Target, a YpoC-like domain-containing protein from Staphylococcus: MIDYKSQFLDLEHQLDALATKRLVGKPPSFELLDDYYHLLISYFKDINHISSIEALDDVHLIIKPFNLEERLTYILQRKHHYMGYQQMKTLKSELIKMHAAYRVRYEDDGAS

Starting antibody Fv: VH: QVQLQESGPGLVKPSETLSLTCTVSGFSVSGYNFHWVRQAPGKGLEWLGVIHYDGSTDYNTPFTSRLTISVDTSKNQFSLKLSSVTAADTAVYYCARMRPSYFSHWGQGTLVTVSS VL: EIVLTQSPDFQSVTPKEKVTITCRASQSIDDYLHWYQQKPDQSPKLLIKHASTLESGIPSRFSGSGSGTDFTLTINSLEAEDAATYYCQQAEGGRITFGQGTKLEIK

Predicted complex (target, then binder):
């Protein structure tokens, strides 16, 4: 079982430390930003039970934040920028909250 | 139904500013990303830039000093200004929408000729 | 910047033949590679998204494959209306880039 919250916290601690040095969006941050992006996309796919984000029109999404496709486009184009990192954190927080609310209403009752 | 339509002058003099408008119908420009792509006669497709849903922009490297993309929500339009044009800027200009990494909607394109 | 290099630049083909067009990316883009067809005086038309997913309404003679850096567009039995210029495109890595194009003509 993938522990997404722990992995997000670990990457955020490292990226936020770089942010205090104004290094997010500079070469020292690029690998961490790629890791954050891949973790975010993996989490989104897992909570929606999908294998790809490029066919969103063709699937019913259980967890779909507002304006998702435009936000994903923004994030992909700005993956190595400070504002891209901020948008990834915002989307991550929304996904965690929406998934937790979904589990309380639908899955925990069924799985317990 | 989403439609994109380019409009603007077909002829621009060298050193002047090329100015185009894309009219969006079928939904609001507010909260969405919009792109400009061009194609010189007989040449390939070249991405120019994007205006994002938050109003920020990204421009392709050759255009960073000359390109401005903006949104007018009252007219449901977005626009392109390219300053200091030369004959090399002669092209068909397309407005487009991306999802998330492919262009799902294209305008018809408008030819802009840069000539004395 | 991710450079997409198509091959060939130009190909004269006979109807009913199998046609293969390649696109090579300068660094990995997973399967985030898309193919367009463009006929003279028309806007580009999406054919294949995500390397291999056929867009709705596109004939089944078109197919795509590949991941990482090497991608292929295939037309299994060429039709006359397939004479066009074909472009690959990616959006990973900050700037959107297109391949230089492959022009197909009918012999």
């Amino acid at each position: 079982m993938i522990d997404y919250k722990s992995q997000f916290l670990d990457l955020e601690h490292q990226l936020d430390a770089l942010a205090t040095k104004r290094l997010v969006g500079k070469p020292p941050s690029f690998e961490l930003l790629d890791d954050y992006y891949h973790l975010l996309i993996s989490y989104f796919k897992d909570i929606n039970h999908i294998s790809s984000i490029e066919a969103l029109d063709d699937v019913h999404l259980i967890i779909k934040p507002f304006n998702l496709e435009e936000r994903l486009t923004y994030i992909l184009q700005r993956k190595h920028h400070y504002m891209g990192y901020q948008q990834m954190k915002t989307l991550k927080s929304e996904l965690i909250k929406m998934h937790a609310a979904y589990r309380v209403r639908y899955e925990d009752d069924g799985a317990s | 139904q989403v439609q994109l339509q380019e409009s603007g002058p077909g002829l621009v003099k060298p050193s002047e500013t090329l100015s185009l408008t894309c009219t969006v119908s079928g939904f609001s420009v507010s909260g969405y990303n919009f792109h400009w792509v061009r194609q010189a006669p007989g040449k390939g497709l070249e991405w120019l830039g994007v205006i994002h849903y938050d109003g920020s922009t990204d421009y392709n490297t050759p255009f960073t000093s000359r390109l401005t993309i903006s949104v007018d929500t009252s007219k449901n339009q977005f626009s392109l200004k390219l300053s200091s044009v030369t004959a090399a800027d002669t092209a068909v200009y397309y407005c487009a929408r991306m999802r998330p990494s492919y262009f799902s909607h294209w305008g018809q394109g408008t030819l802009v000729t840069v000539s004395s | 910047e991710i450079v997409l290099t198509q091959s060939p630049d130009f190909q004269s083909v006979t109807p009913k033949e199998k046609v293969t067009i390649t696109c090579r990316a300068s660094q990995s883009i997973d399967d985030y590679l898309h193919w367009y067809q463009q006929k003279p005086d028309q806007s580009p038309k999406l054919l294949i998204k995500h390397a291999s997913t056929l867009e709705s309404g596109i004939p089944s003679r078109f197919s795509g494959s590949g991941s990482g850096t090497d991608f292929t567009l295939t037309i299994n039995s060429l039709e006359a209306e397939d004479a066009a210029t074909y472009y690959c495109q990616q959006a990973e890595g900050g700037r959107i880039t297109f391949g230089q194009g492959t022009k197909l003509e009918i012999k």

The site is mostly helical. The heavy chain (HC) covers the target from N67 to R78, with salt bridges to E69, E70 and R78, and reaches E54 and D57. The light chain (LC) meets target E54, D58 and K79. Antibody residues always carry HC or LC, unprefixed residues are the target's, and numbering is sequential along each chain. All structures and binding outcomes here are computed, not measured.

## LC position 92

Q: What does E to W at position 92 of the LC do? This CDR-L3 glutamate forms a salt bridge with K79.

A: Predicted affinity increases greatly, and the candidate becomes the running best. LC W92 lies against Y37, H38, L76 and K79, and its backbone hydrogen-bonds to K79. Nearby, LC D30 gains a hydrogen bond to H38, and LC Y32 settles against Y37 and L76. Covering this patch with a broad ring is probably worth more than the salt bridge.

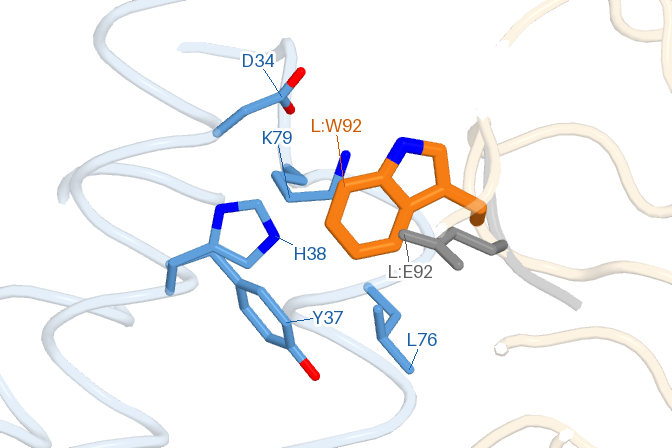
E to W at LC position 92, with the old side chain gray, the new one orange, and target residues including Y37, H38, L76 and K79 blue. Dashes in these pictures mark polar contacts in a single prediction; the text counts only contacts that most of the models share.

## HC position 58

Q: HC D58, in CDR-H2, pairs with the positive charge of R78. What follows from D to K at position 58?

A: The candidate is predicted to bind much more weakly. The lysine hydrogen-bonds to the backbone of Q77, but R78 loses both the salt bridge and its hydrogen bond from HC S56. Placing like charges together is the likely problem.

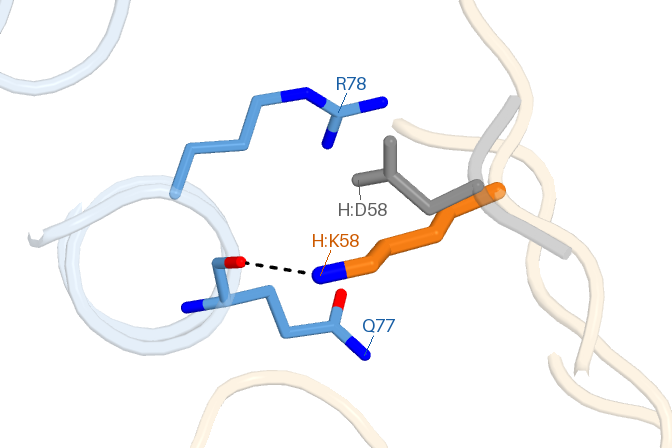
D to K at HC position 58, beside target Q77 and R78.

## LC position 32

Q: How does Y to H at position 32 of the LC fare? This CDR-L1 tyrosine hydrogen-bonds to Y37 and rests against Y37 and L76.

A: The calculation disfavors it. Histidine keeps L76 but loses both interactions with Y37, perhaps because the smaller ring cannot span the two residues.

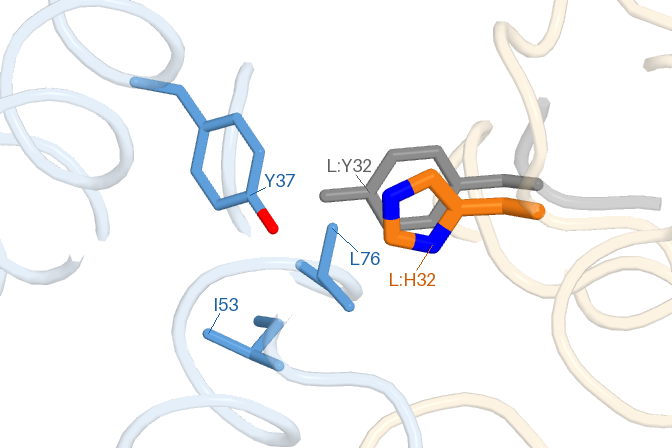
Y to H at LC position 32, with target Y37, I53 and L76.

## HC position 52

Q: HC H52, in CDR-H2, touches Y74 and Q77. What happens with H to W at position 52?

A: The modelled interaction gets stronger, and the substitution joins LC W92 in the running best. Tryptophan extends across T73, Y74, Q77 and R78. In addition, LC G94 forms a backbone-to-backbone hydrogen bond with Q77, and LC I96 contacts the same residue. The larger ring seems to fill the space along this helix more completely.

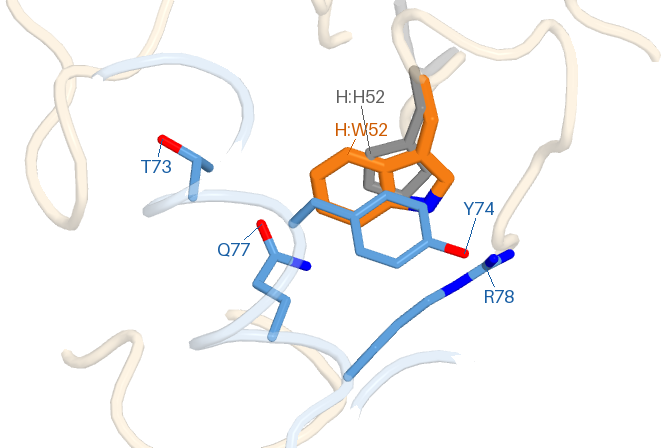
H to W at HC position 52, against target T73, Y74, Q77 and R78.

## LC position 96

Q: What about I to L at position 96 of the LC, where CDR-L3 leans on Q77?

A: Predicted affinity is about the same, so isoleucine stays. Leucine also touches Q77, although the backbone-to-backbone bond from LC G94 is lost. Either aliphatic shape appears adequate.

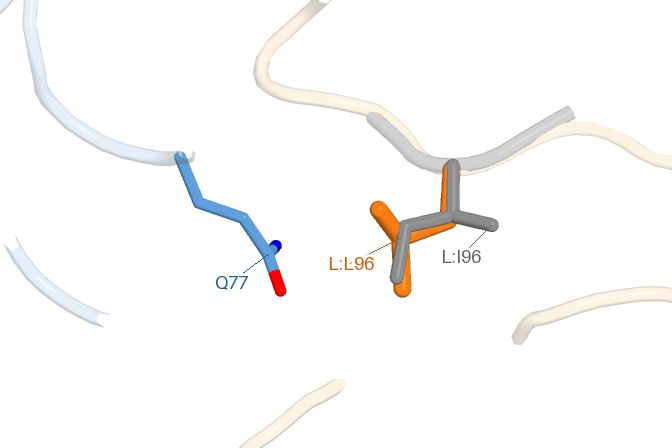
I to L at LC position 96, next to target Q77.

## HC position 33

Q: HC N33, in CDR-H1, sits against E70 and hydrogen-bonds to it through both side chain and backbone. How does N to H at position 33 compare?

A: This candidate is less likely to bind, by the model. Histidine adds contact with T73 and Y74 and keeps the E70 bonds involving backbone. However, the bond between the two side chains disappears, as does the backbone link from LC G94 to Q77. Extra packing apparently does not repay these polar losses.

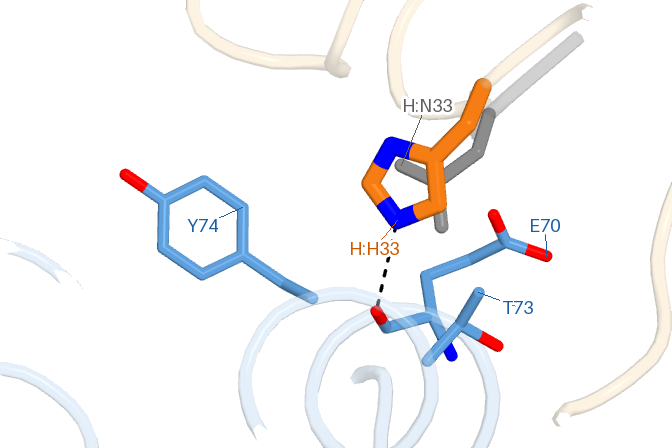
N to H at HC position 33, with target E70, T73 and Y74.

## Lysine at HC position 52

Q: What is the effect of W to K at position 52 of the HC, where the ring covers T73, Y74, Q77 and R78?

A: Predicted affinity decreases sharply. The model cannot place this candidate reliably, so there are no new contacts to interpret. Plausibly, a flexible positive side chain near R78 is a poor replacement for a flat ring.

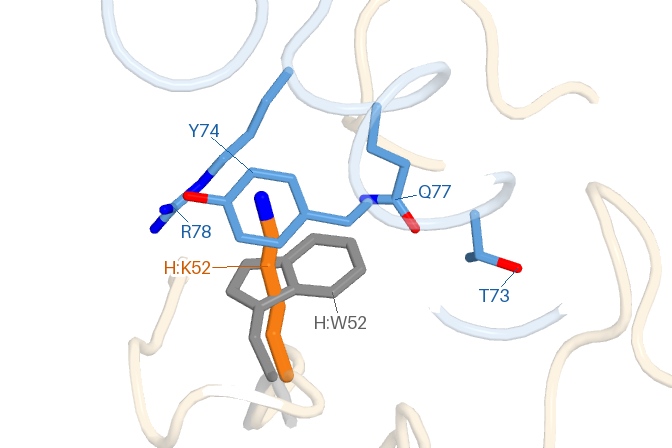
W to K at HC position 52, laid onto the earlier design's pose beside target T73, Y74, Q77 and R78.

## HC position 100

Q: In CDR-H3, HC P100 contacts L72 and T73, and its backbone hydrogen-bonds to T73. What does P to I at position 100 do?

A: The candidate is predicted to bind more tightly and becomes the running best. Isoleucine preserves the backbone bond and nestles against I53 and L72. Its branched hydrocarbon probably suits these two nonpolar residues better than the compact proline ring.

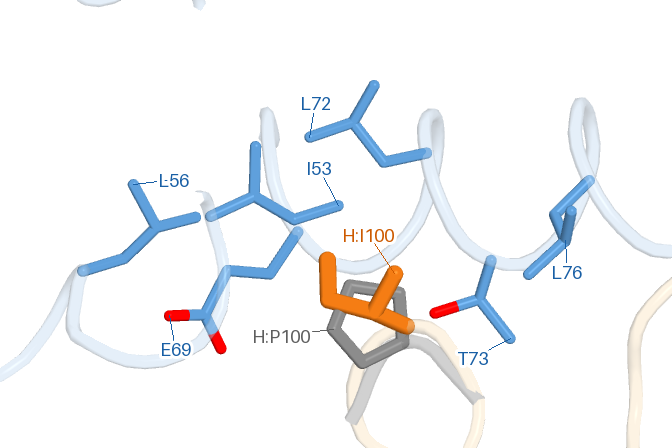
P to I at HC position 100, among target residues including I53, L72 and T73.

## HC position 32

Q: How does the model respond to Y to V at position 32 of the HC? This CDR-H1 tyrosine lies against E70.

A: The modelled interaction is essentially unchanged, and tyrosine is retained. Valine still meets E70, suggesting that this contact does not require a ring.

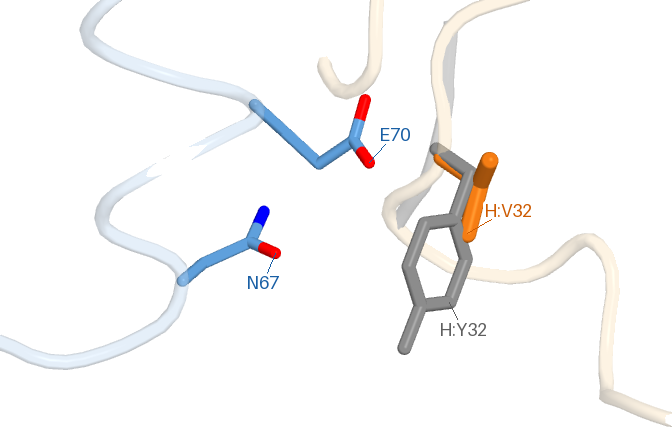
Y to V at HC position 32, near target N67 and E70.

## Phenylalanine at HC position 52

Q: In the running best, HC W52 now touches T73, Y74 and Q77. What comes of W to F at position 52?

A: The calculation has no clear preference, so tryptophan stays. Phenylalanine covers those residues and R78, while LC W92 loses its backbone bond to K79. A largely nonpolar aromatic face seems to be what matters here.

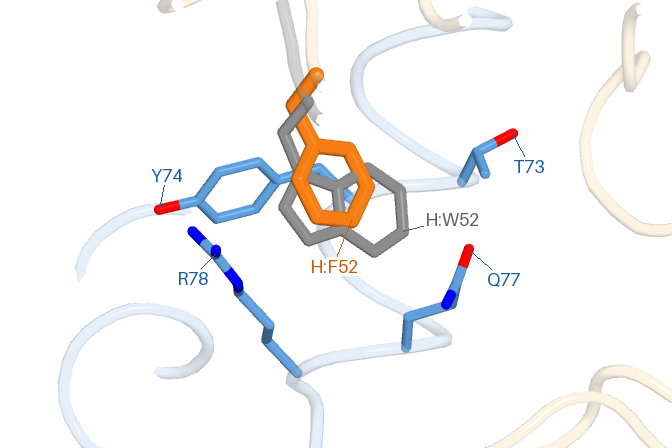
W to F at HC position 52, with target T73, Y74, Q77 and R78.

## LC position 50

Q: LC H50, in CDR-L2, rests on E54. What about H to F at position 50?

A: Predicted affinity holds level, and the substitution is not carried forward. Phenylalanine rests on E54 too, while HC R99 loses its packing against D57. The polarity of histidine appears to add little at this spot.

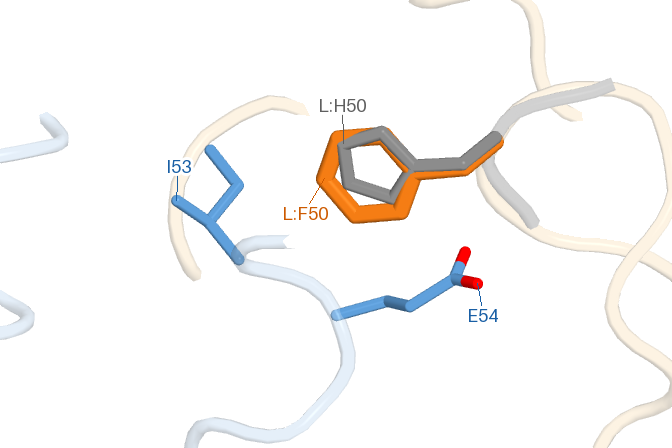
H to F at LC position 50, beside target I53 and E54.

## HC position 56

Q: What happens with S to T at position 56 of the HC, a CDR-H2 residue that hydrogen-bonds to R78?

A: The candidate is about as likely to bind, by the model, and serine remains. Threonine keeps the bond, presumably through a similarly placed hydroxyl. Elsewhere, HC Y53 gains a hydrogen bond to Q87 and HC D54 packs against Y74, but LC D31 approaches the like charge of E54.

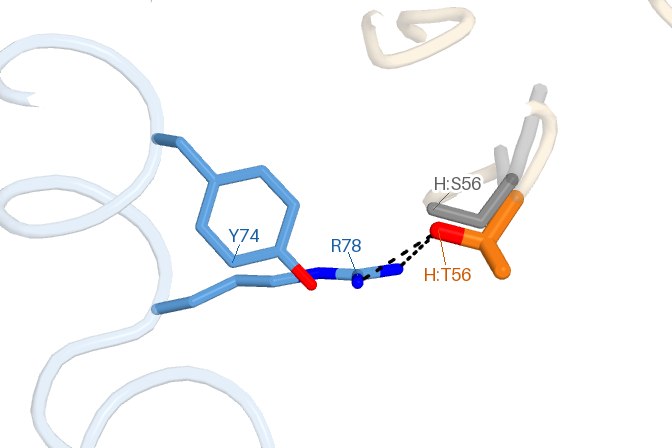
S to T at HC position 56, with target Y74 and R78.

## Tyrosine at HC position 56

Q: Starting from that same serine and its bond to R78, how does S to Y at position 56 fare?

A: The modelled interaction gets weaker. Tyrosine lies against R78 without the hydrogen bond, and HC T57 loses its backbone bond to R78. HC N33 also stops packing against E70. Although HC R97 gains a salt bridge to E69 and LC K49 touches E54, disrupting the bonds around R78 probably costs more.

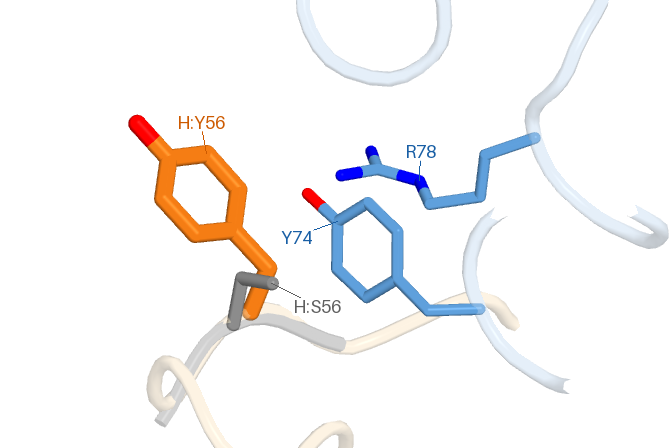
S to Y at HC position 56, with target Y74 and R78.

## Arginine at HC position 33

Q: What does N to R at position 33 of the HC do, replacing the asparagine hydrogen-bonded to E70?

A: Predicted affinity decreases. Arginine forms salt bridges with E69 and E70 and touches T73, but the asparagine's hydrogen bonds are gone. HC G31 also loses its backbone bond to N67, and HC Y53 its contact with E70 and R71. Despite its complementary charge, the long side chain may unsettle its neighbors.

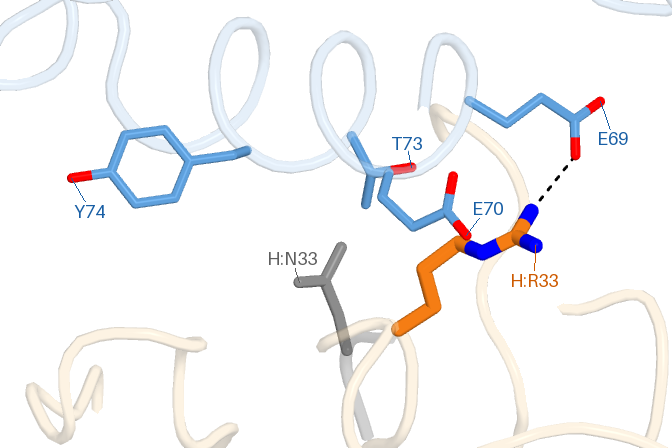
N to R at HC position 33, near target E69, E70, T73 and Y74.

## HC position 54

Q: HC D54, in CDR-H2, hydrogen-bonds to Y74. What follows from D to N at position 54?

A: The candidate is predicted to bind about as tightly, so aspartate stays. Asparagine only grazes Y74, HC S56 loses its bond to R78, and HC R99 its packing against D57. Meanwhile, LC K49 gains a salt bridge to D57 and LC H50 contacts I53. These scattered shifts do not clearly explain the even result.

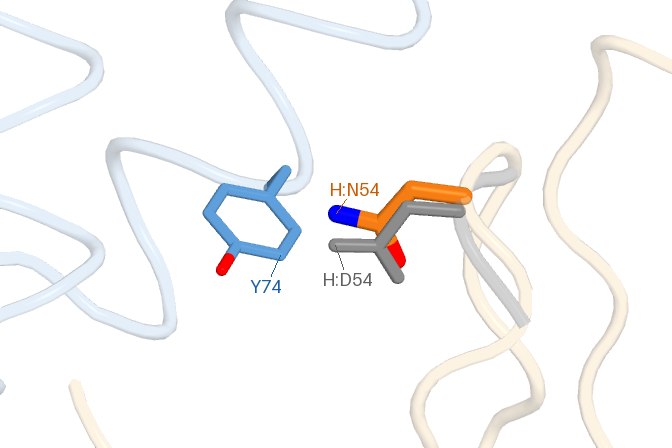
D to N at HC position 54, beside target Y74.

## What the target wants

The overall best design combines LC W92, HC W52 and HC I100. Its interface is modelled with confidence, and it is predicted to bind far more tightly than the start.

Final sequence: VH: QVQLQESGPGLVKPSETLSLTCTVSGFSVSGYNFHWVRQAPGKGLEWLGVIWYDGSTDYNTPFTSRLTISVDTSKNQFSLKLSSVTAADTAVYYCARMRISYFSHWGQGTLVTVSS VL: EIVLTQSPDFQSVTPKEKVTITCRASQSIDDYLHWYQQKPDQSPKLLIKHASTLESGIPSRFSGSGSGTDFTLTINSLEAEDAATYYCQQAWGGRITFGQGTKLEIK

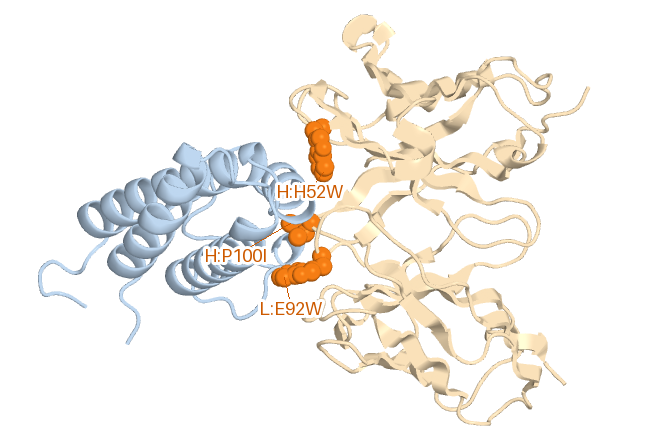
The final complex, with the target pale blue, the antibody pale orange, and side chains that differ from the start as orange spheres.

The predictions favor substantial nonpolar side chains at three places: tryptophan at LC 92 over Y37, H38, L76 and K79; tryptophan or phenylalanine at HC 52 along T73, Y74 and Q77; and isoleucine at HC 100 against I53 and L72. Around these, they favor well-fitted polar partners: LC Y32 for Y37, HC N33 for E70, and, for R78, HC D58 with a small hydroxyl side chain at HC 56. HC 32, HC 54, LC 50 and LC 96 each tolerate the one alternative tried.

The calculation disfavors lysine near R78 at HC 52 or HC 58, histidine in place of LC Y32, and bulky replacements at HC 33 or HC 56, even when they add contacts.